The target is the bacterial addiction module toxin RelE.

Target sequence: MRLIGKEPLYDFMNKYSDSRSQIESWIAEVEETVWQTPHELKCRYSSASIIGGQNVVFNICGNKYRLWVKTTYKIGVVLIKKIGTHDEYIKWNIR

Starting binder sequence: HSEREIPRAARDTLLRLQALGQVELTRIIADAFIDAVNAPDGVGPDAGEDEAAADSYKATDPEAIAILRRLRAVIDGVPKYAFLKRVIEKAL

Backbone model:
């Protein structure tokens, strides 16, 4: 997958240093992997939430942090929408 | 065939914008592009016109302006990409 807009991830792992290892591992894996369907994504990240056809929320550091991405499986693009704490996540309008 | 050429051209534009350091512009164009690619055939995404942060994404780099103008020309007249075209025009 091609990752677009990684800057919030770098800012977040500087602010929340306990997240750095899992965010770096997530980036590396996504850039090396091609998901052709939401099912393939869920097979790898079973705790991820698929919201509509194009929104995905990943868990980072258990349930501490949430990573919202928007994706097209057709051409393998993943846009970083937001990363935040669980308390921030419950306020997101994911559409 | 335009079905293959347009998605590939748009992705290449996004990667180039990102390489030019056009952070906010890249994110806004990518958002509209994903909506367009995922949209049903022949119907562009025109619902939910959120213009939040619109003022923060003007293209200022001459190369970014040039590649956005080229993408606009490629998608012009294609209903599926009408919203993406409007987003590009607002950035120019």
């Amino acid at each position: 997958m091609r990752l677009i807009g990684k800057e919030p991830l770098y800012d977040f792992m500087n602010k929340y240093s306990d997240s750095r290892s899992q965010i770096e591992s997530w980036i590396a894996e996504v850039e090396e992997t091609v998901w052709q369907t939401p099912h393939e994504l869920k097979c790898r990240y079973s705790s991820a939430s698929i919201i509509g056809g194009q929104n995905v929320v990943f868990n980072i550091c258990g349930n501490k942090y949430r990573l919202w991405v928007k994706t097209t499986y057709k051409i393998g693009v993943v846009l970083i929408k937001k990363i935040g704490t669980h308390d921030e996540y419950i306020k997101w309008n994911i559409r | 065939h335009s079905e293959r050429e347009i998605p590939r051209a748009a992705r290449d534009t996004l990667l180039r914008l990102q390489a030019l350091g056009q952070v906010e512009l890249t994110r806004i164009i990518a958002d509209a592009f994903i909506d367009a690619v995922n949209a049903p055939d022949g119907v562009g995404p025109d619902a939910g016109e959120d213009e939040a942060a619109a003022d923060s994404y003007k293209a200022t780099d001459p190369e970014a302006i040039a590649i956005l103008r080229r993408l606009r020309a490629v998608i012009d007249g294609v209903p599926k990409y009408a919203f993406l075209k409007r987003v590009i025009e607002k950035a120019l």

All structures and binding outcomes here are computed predictions, not laboratory measurements.

## Trial 1

Q: Is I34L predicted to weaken or strengthen the binder's association with the target?

A: It is predicted to strengthen it. On the binder's second helix, leucine keeps isoleucine's contacts with target K70, T71 and T72 and also reaches V77 and L79, suggesting a better fit to this hydrophobic patch. The variant becomes the incumbent, the best design so far and the base for further substitutions.

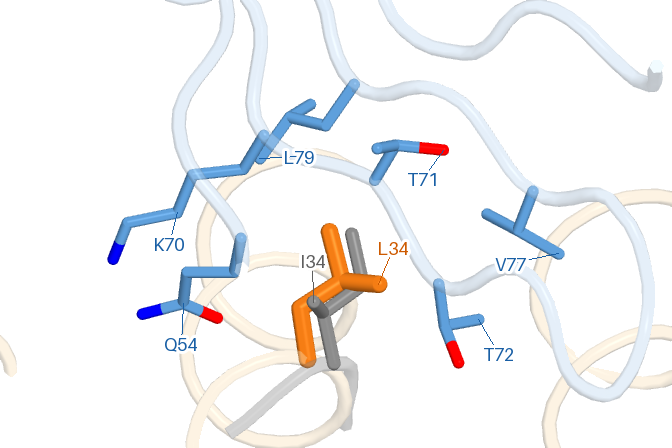
I34L, with the old side chain gray, the new one orange, and target residues including K70, V77 and L79 blue. Throughout, dashed lines are the polar contacts of just the one model drawn; a bond that most other predictions lack is treated as absent in the text.

## Trial 2

Q: True or false: D35L+N38Q is expected to outperform the incumbent.

A: False, it is expected to underperform. On helix 2, leucine cannot form D35's salt bridge with target K70 or its hydrogen bond to Q54. The longer glutamine loses N38's hydrogen bonds to target Q54, T71 and T72. Either loss could be responsible.

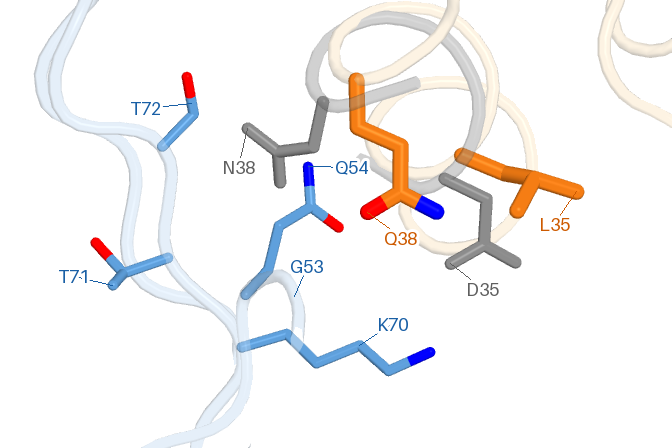
D35L+N38Q beside target Q54, K70, T71 and T72.

## Trial 3

Q: Classify the predicted effect of A10M+R27S as affinity-enhancing, affinity-reducing or neutral.

A: Affinity-reducing, as modelled. Binder position 10, on helix 1, has no steady target contact in either form. On helix 2, serine lacks the reach for R27's hydrogen bonds to the target backbone at G5, I80 and K81, a plausible but unisolated cause.

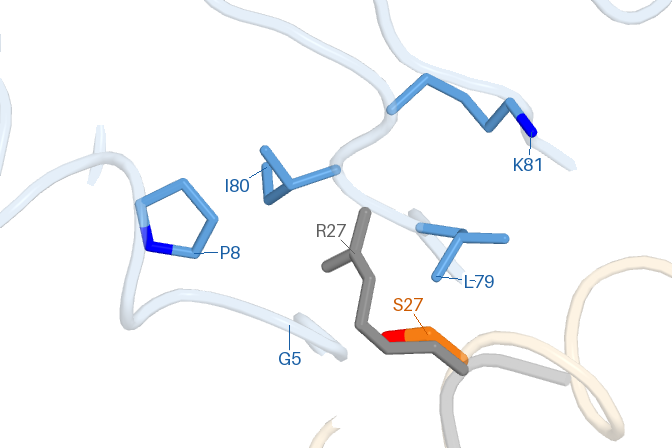
R27S beside target G5, L79, I80 and K81.

## Trial 4

Q: Label P7E+D50I as a gain, a loss or neutral for predicted binding.

A: A predicted gain, and both substitutions enter the incumbent. Binder position 7, on helix 1, still rests against target I75, while I50, on helix 3, only grazes target K70. In the binder's loop, P45 now meets target R95 and D46 pairs with target K70. These additions may outweigh the hydrogen bonds lost at binder V37 and N38.

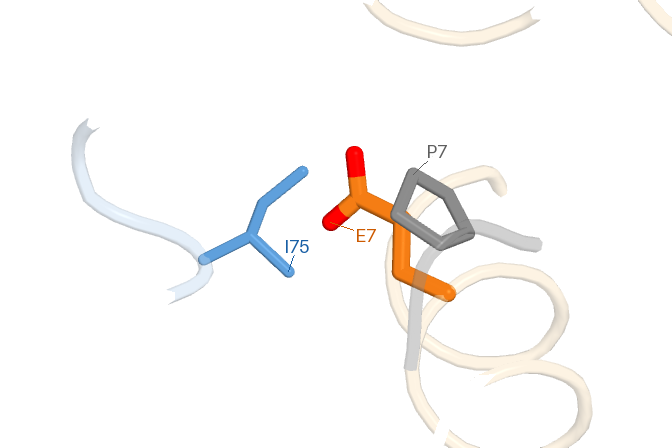
P7E beside target I75.

## Trial 5

Q: Choose one predicted label for D31A: beneficial, detrimental or neutral.

A: Strongly detrimental in the prediction. From helix 2, D31 forms salt bridges with target K70 and K81 and lies against L79. Alanine merely brushes L79, so the likely cost is removing the negative charge that serves both lysines.

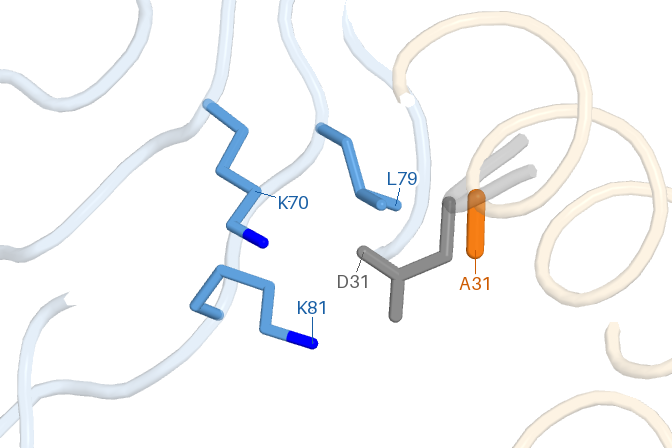
D31A beside target K70, L79 and K81.

## Trial 6

Q: Were the binder to carry Q18Y+V37A, how would it fare against the incumbent?

A: It is predicted to fare far worse. On helix 1, tyrosine gives up Q18's packing against target I4 and its hydrogen bond to the G5 backbone. On helix 2, the smaller alanine loses V37's contact with target I75. Their shares of the damage cannot be separated.

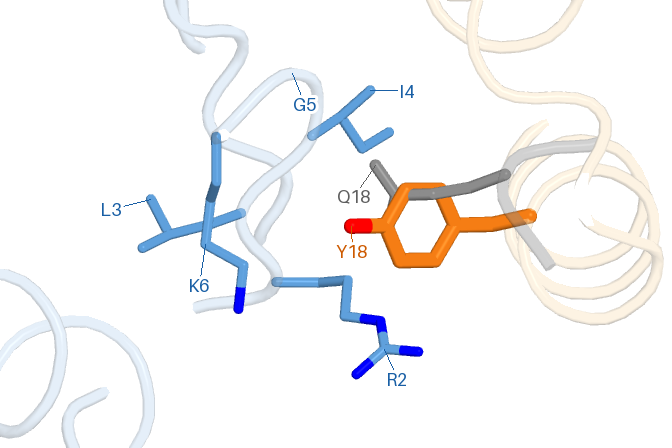
Q18Y beside target L3, I4, G5 and K6.

## Trial 7

Q: Does F33T+A91V weaken or strengthen the modelled association?

A: It strengthens the modelled association, and both substitutions are carried forward. On helix 2, threonine retains little of F33's contact with target I75, and position 91, on helix 5, has no steady target contact. However, binder L14 now meets target I4 and V77, and binder R11 bonds to the target G76 backbone. Helix 1 may settle more snugly.

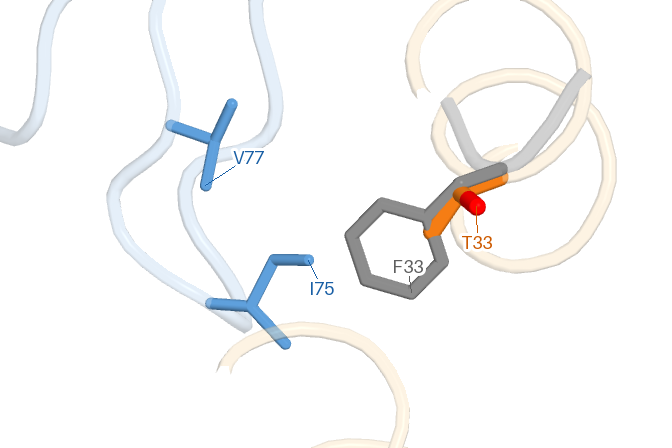
F33T beside target I75 and V77.

## Trial 8

Q: True or false: R11W+D46E would outperform the incumbent in predicted binding.

A: False, it is predicted to fall far short. On helix 1, tryptophan lies against target R2, I4 and V77 but loses R11's hydrogen bonds to the target backbone at I75 and G76. In the loop, E46 keeps the salt bridge to target K70 and adds K81, so the tryptophan is the likelier cause.

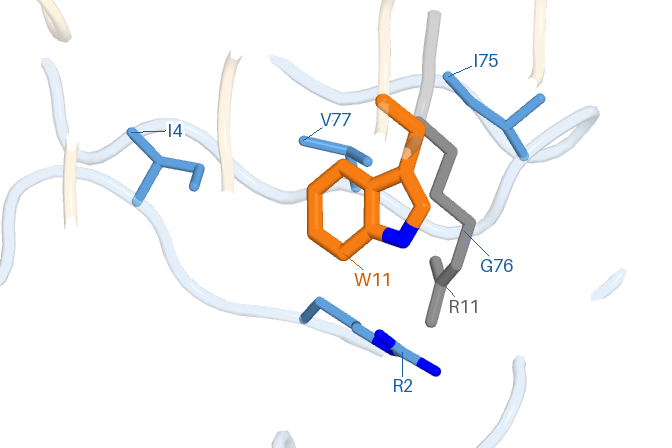
R11W beside target R2, I4, I75, G76 and V77.

## Trial 9

Q: Is L34I+N38D expected to be affinity-enhancing, affinity-reducing or neutral?

A: Expected to be neutral, so the incumbent stays. Binder I34 loses target V77 but gains Q54, while binder D38 still hydrogen-bonds to target T72, though no longer to Q54 or T71. Since isoleucine trails leucine in trial 1, its cost seems to depend on its surroundings.

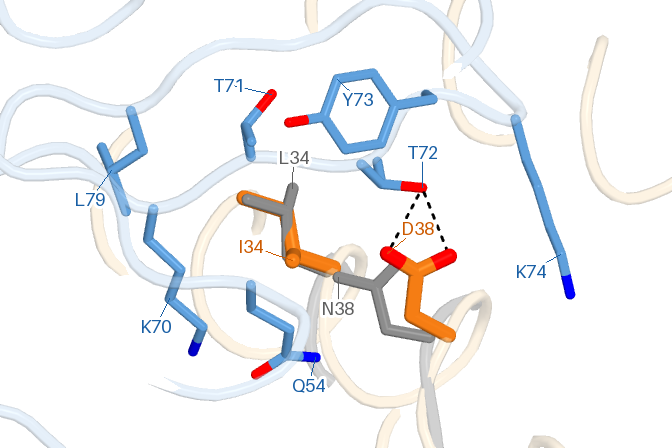
L34I+N38D beside target Q54, K70, T71 and T72.

## Trial 10

Q: Label I50T as a gain, a loss or neutral for computed binding.

A: A computed loss. Binder I50 hardly reaches target K70, and threonine has no steady contact, so direct contacts explain little. Binder P45 and D46 also release target R95 and K70, suggesting that isoleucine helps position the neighbouring loop.

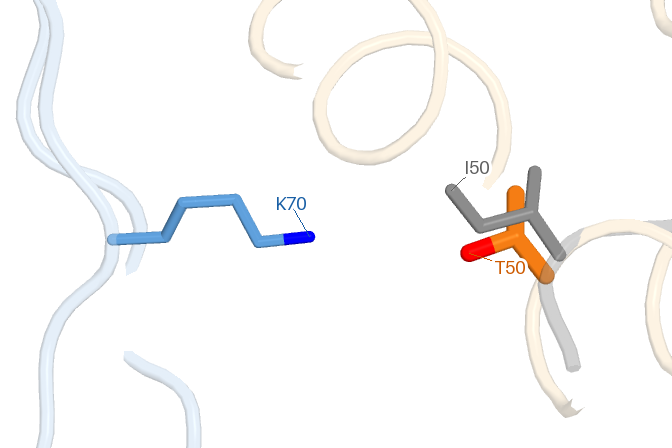
I50T beside target K70.

## Trial 11

Q: Choose one predicted label for L14W+I50W: beneficial, detrimental or neutral.

A: Detrimental, by a large predicted margin. On helix 1, W14 keeps target I4 and V77 and adds I75, while binder R11 loses its hold on I75, perhaps crowded out by the ring. Binder W50 has no steady target contact, and replacing I50 may contribute too.

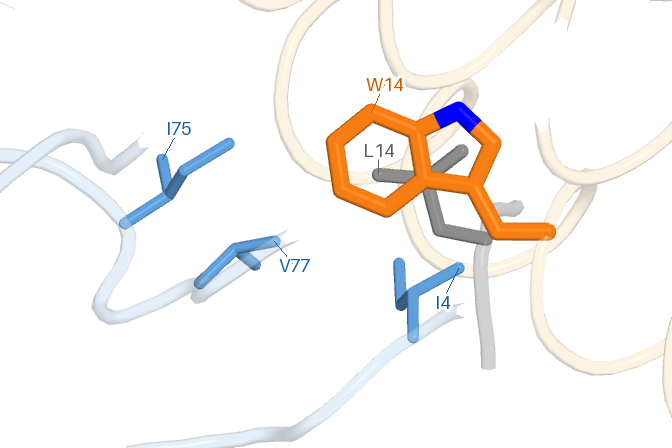
L14W beside target I4, I75 and V77.

## Trial 12

Q: How would a binder carrying R11K+K80Q compare with the incumbent?

A: It is predicted to be on par, and is not adopted. Binder K11 keeps the hydrogen bond to the target I75 backbone, though not G76, so another long, flexible donor may suffice. In a binder loop, Q80 removes a positive charge near target K74, without net benefit for the pair.

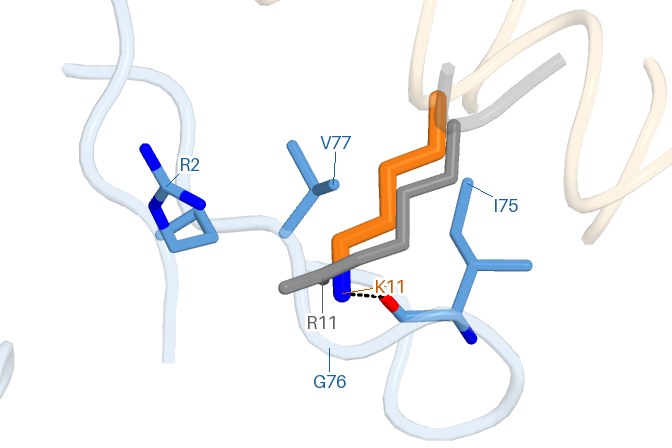
R11K beside target R2, I75, G76 and V77.

## Trial 13

Q: Is R11W+L34F expected to weaken or strengthen the association?

A: It is expected to weaken it greatly. Binder W11 again lacks the hydrogen bonds to target I75 and G76. Binder F34 exchanges target T71, T72 and V77 for Q54 and L79, and the binder shifts on the target. The rings may be too bulky for the original fit.

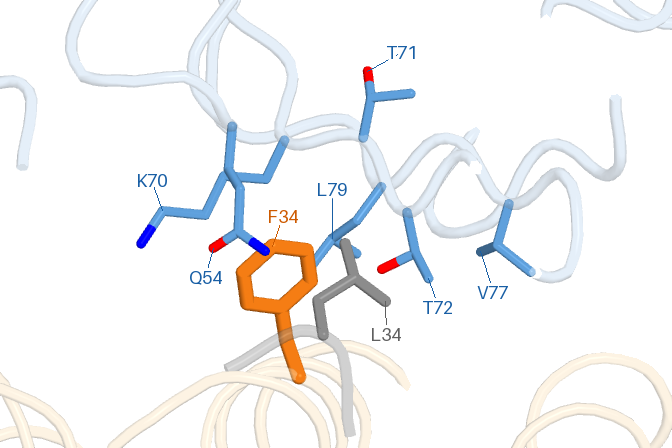
L34F beside target Q54, K70, T72, V77 and L79.

## Trial 14

Q: True or false: R27N+L34N is predicted to outperform the incumbent.

A: False, the prediction is a tie, and the incumbent stays. Binder N27 loses the hydrogen bonds to target G5 and I80 but rests against L79. Binder N34 leaves target V77 and hydrogen-bonds to T72 and the T71 backbone. These new polar contacts may offset the losses.

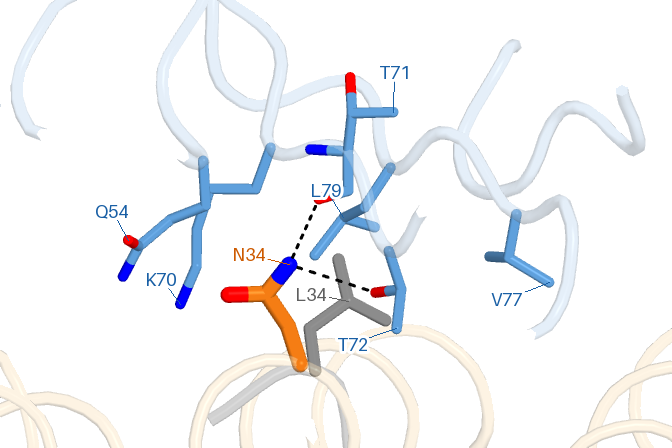
L34N beside target Q54, K70, T71 and T72.

## Trial 15

Q: Classify the modelled effect of E7R+L34Y as affinity-enhancing, affinity-reducing or neutral.

A: Sharply affinity-reducing in the model. Binder R7 keeps its packing but brings a positive charge close to target K74. Binder Y34, like phenylalanine, loses target T71, T72 and V77. Repulsion and poor fit could both contribute.

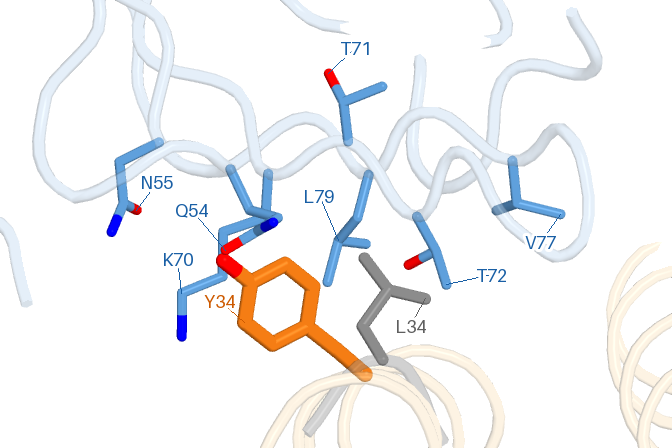
L34Y beside target Q54, K70, T71, T72 and V77.

## Trial 16

Q: Label E7Q as a gain, a loss or neutral for predicted binding.

A: Predicted neutral, so the incumbent stays. Binder Q7 keeps contact with target I75 but not K74, while nearby binder contacts rearrange. A negative charge at this position appears dispensable.

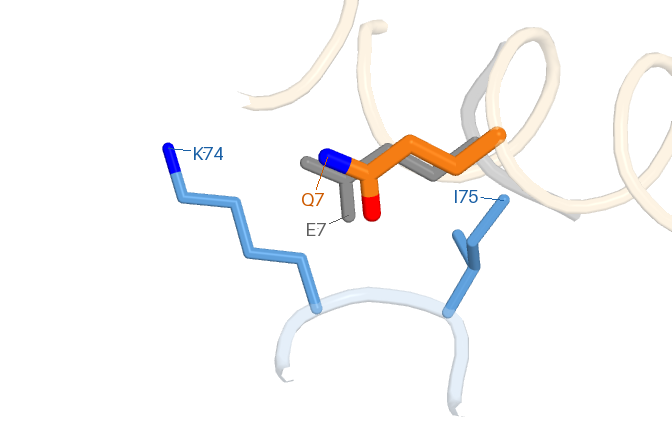
E7Q beside target K74 and I75.

## What the target favors

The best design carries P7E+F33T+I34L+D50I+A91V. It is predicted to bind far better than the start, with a confidently modelled interface.

Final binder sequence: HSEREIERAARDTLLRLQALGQVELTRIIADATLDAVNAPDGVGPDAGEIEAAADSYKATDPEAIAILRRLRAVIDGVPKYAFLKRVIEKVL

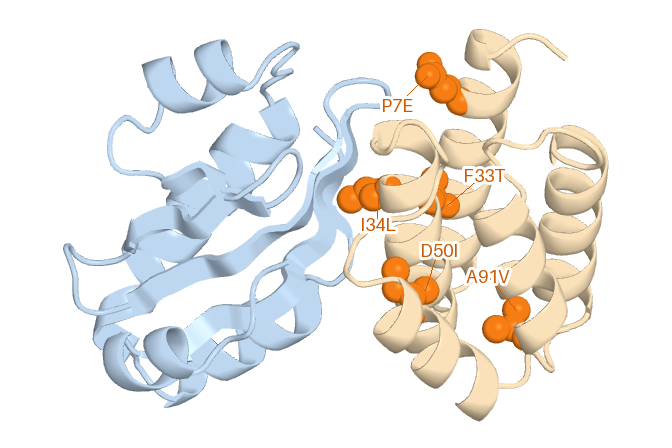
The final complex, with the target pale blue, the binder pale orange and side chains that differ from the start as orange spheres.

On binder helix 2, the predictions favor an acid at 31 to pair with target K70 and K81, and leucine at 34 to reach target V77, although isoleucine and asparagine tie when paired with other substitutions. They also favor short polar side chains at 35 and 38, facing target Q54, K70 and T72. Arginine at 27 bonds to the target backbone but seems replaceable in some settings.

On helix 1, they favor arginine or lysine at 11 to reach the target I75 backbone, with leucine at 14 and glutamine at 18 alongside. On helix 3, isoleucine at 50 seems to help indirectly.

The predictions argue against alanine at binder position 31 and threonine at 50. Aromatic rings at 11, 14, 18 or 34 and a positive charge at 7 also look best avoided, though that evidence comes only from paired substitutions.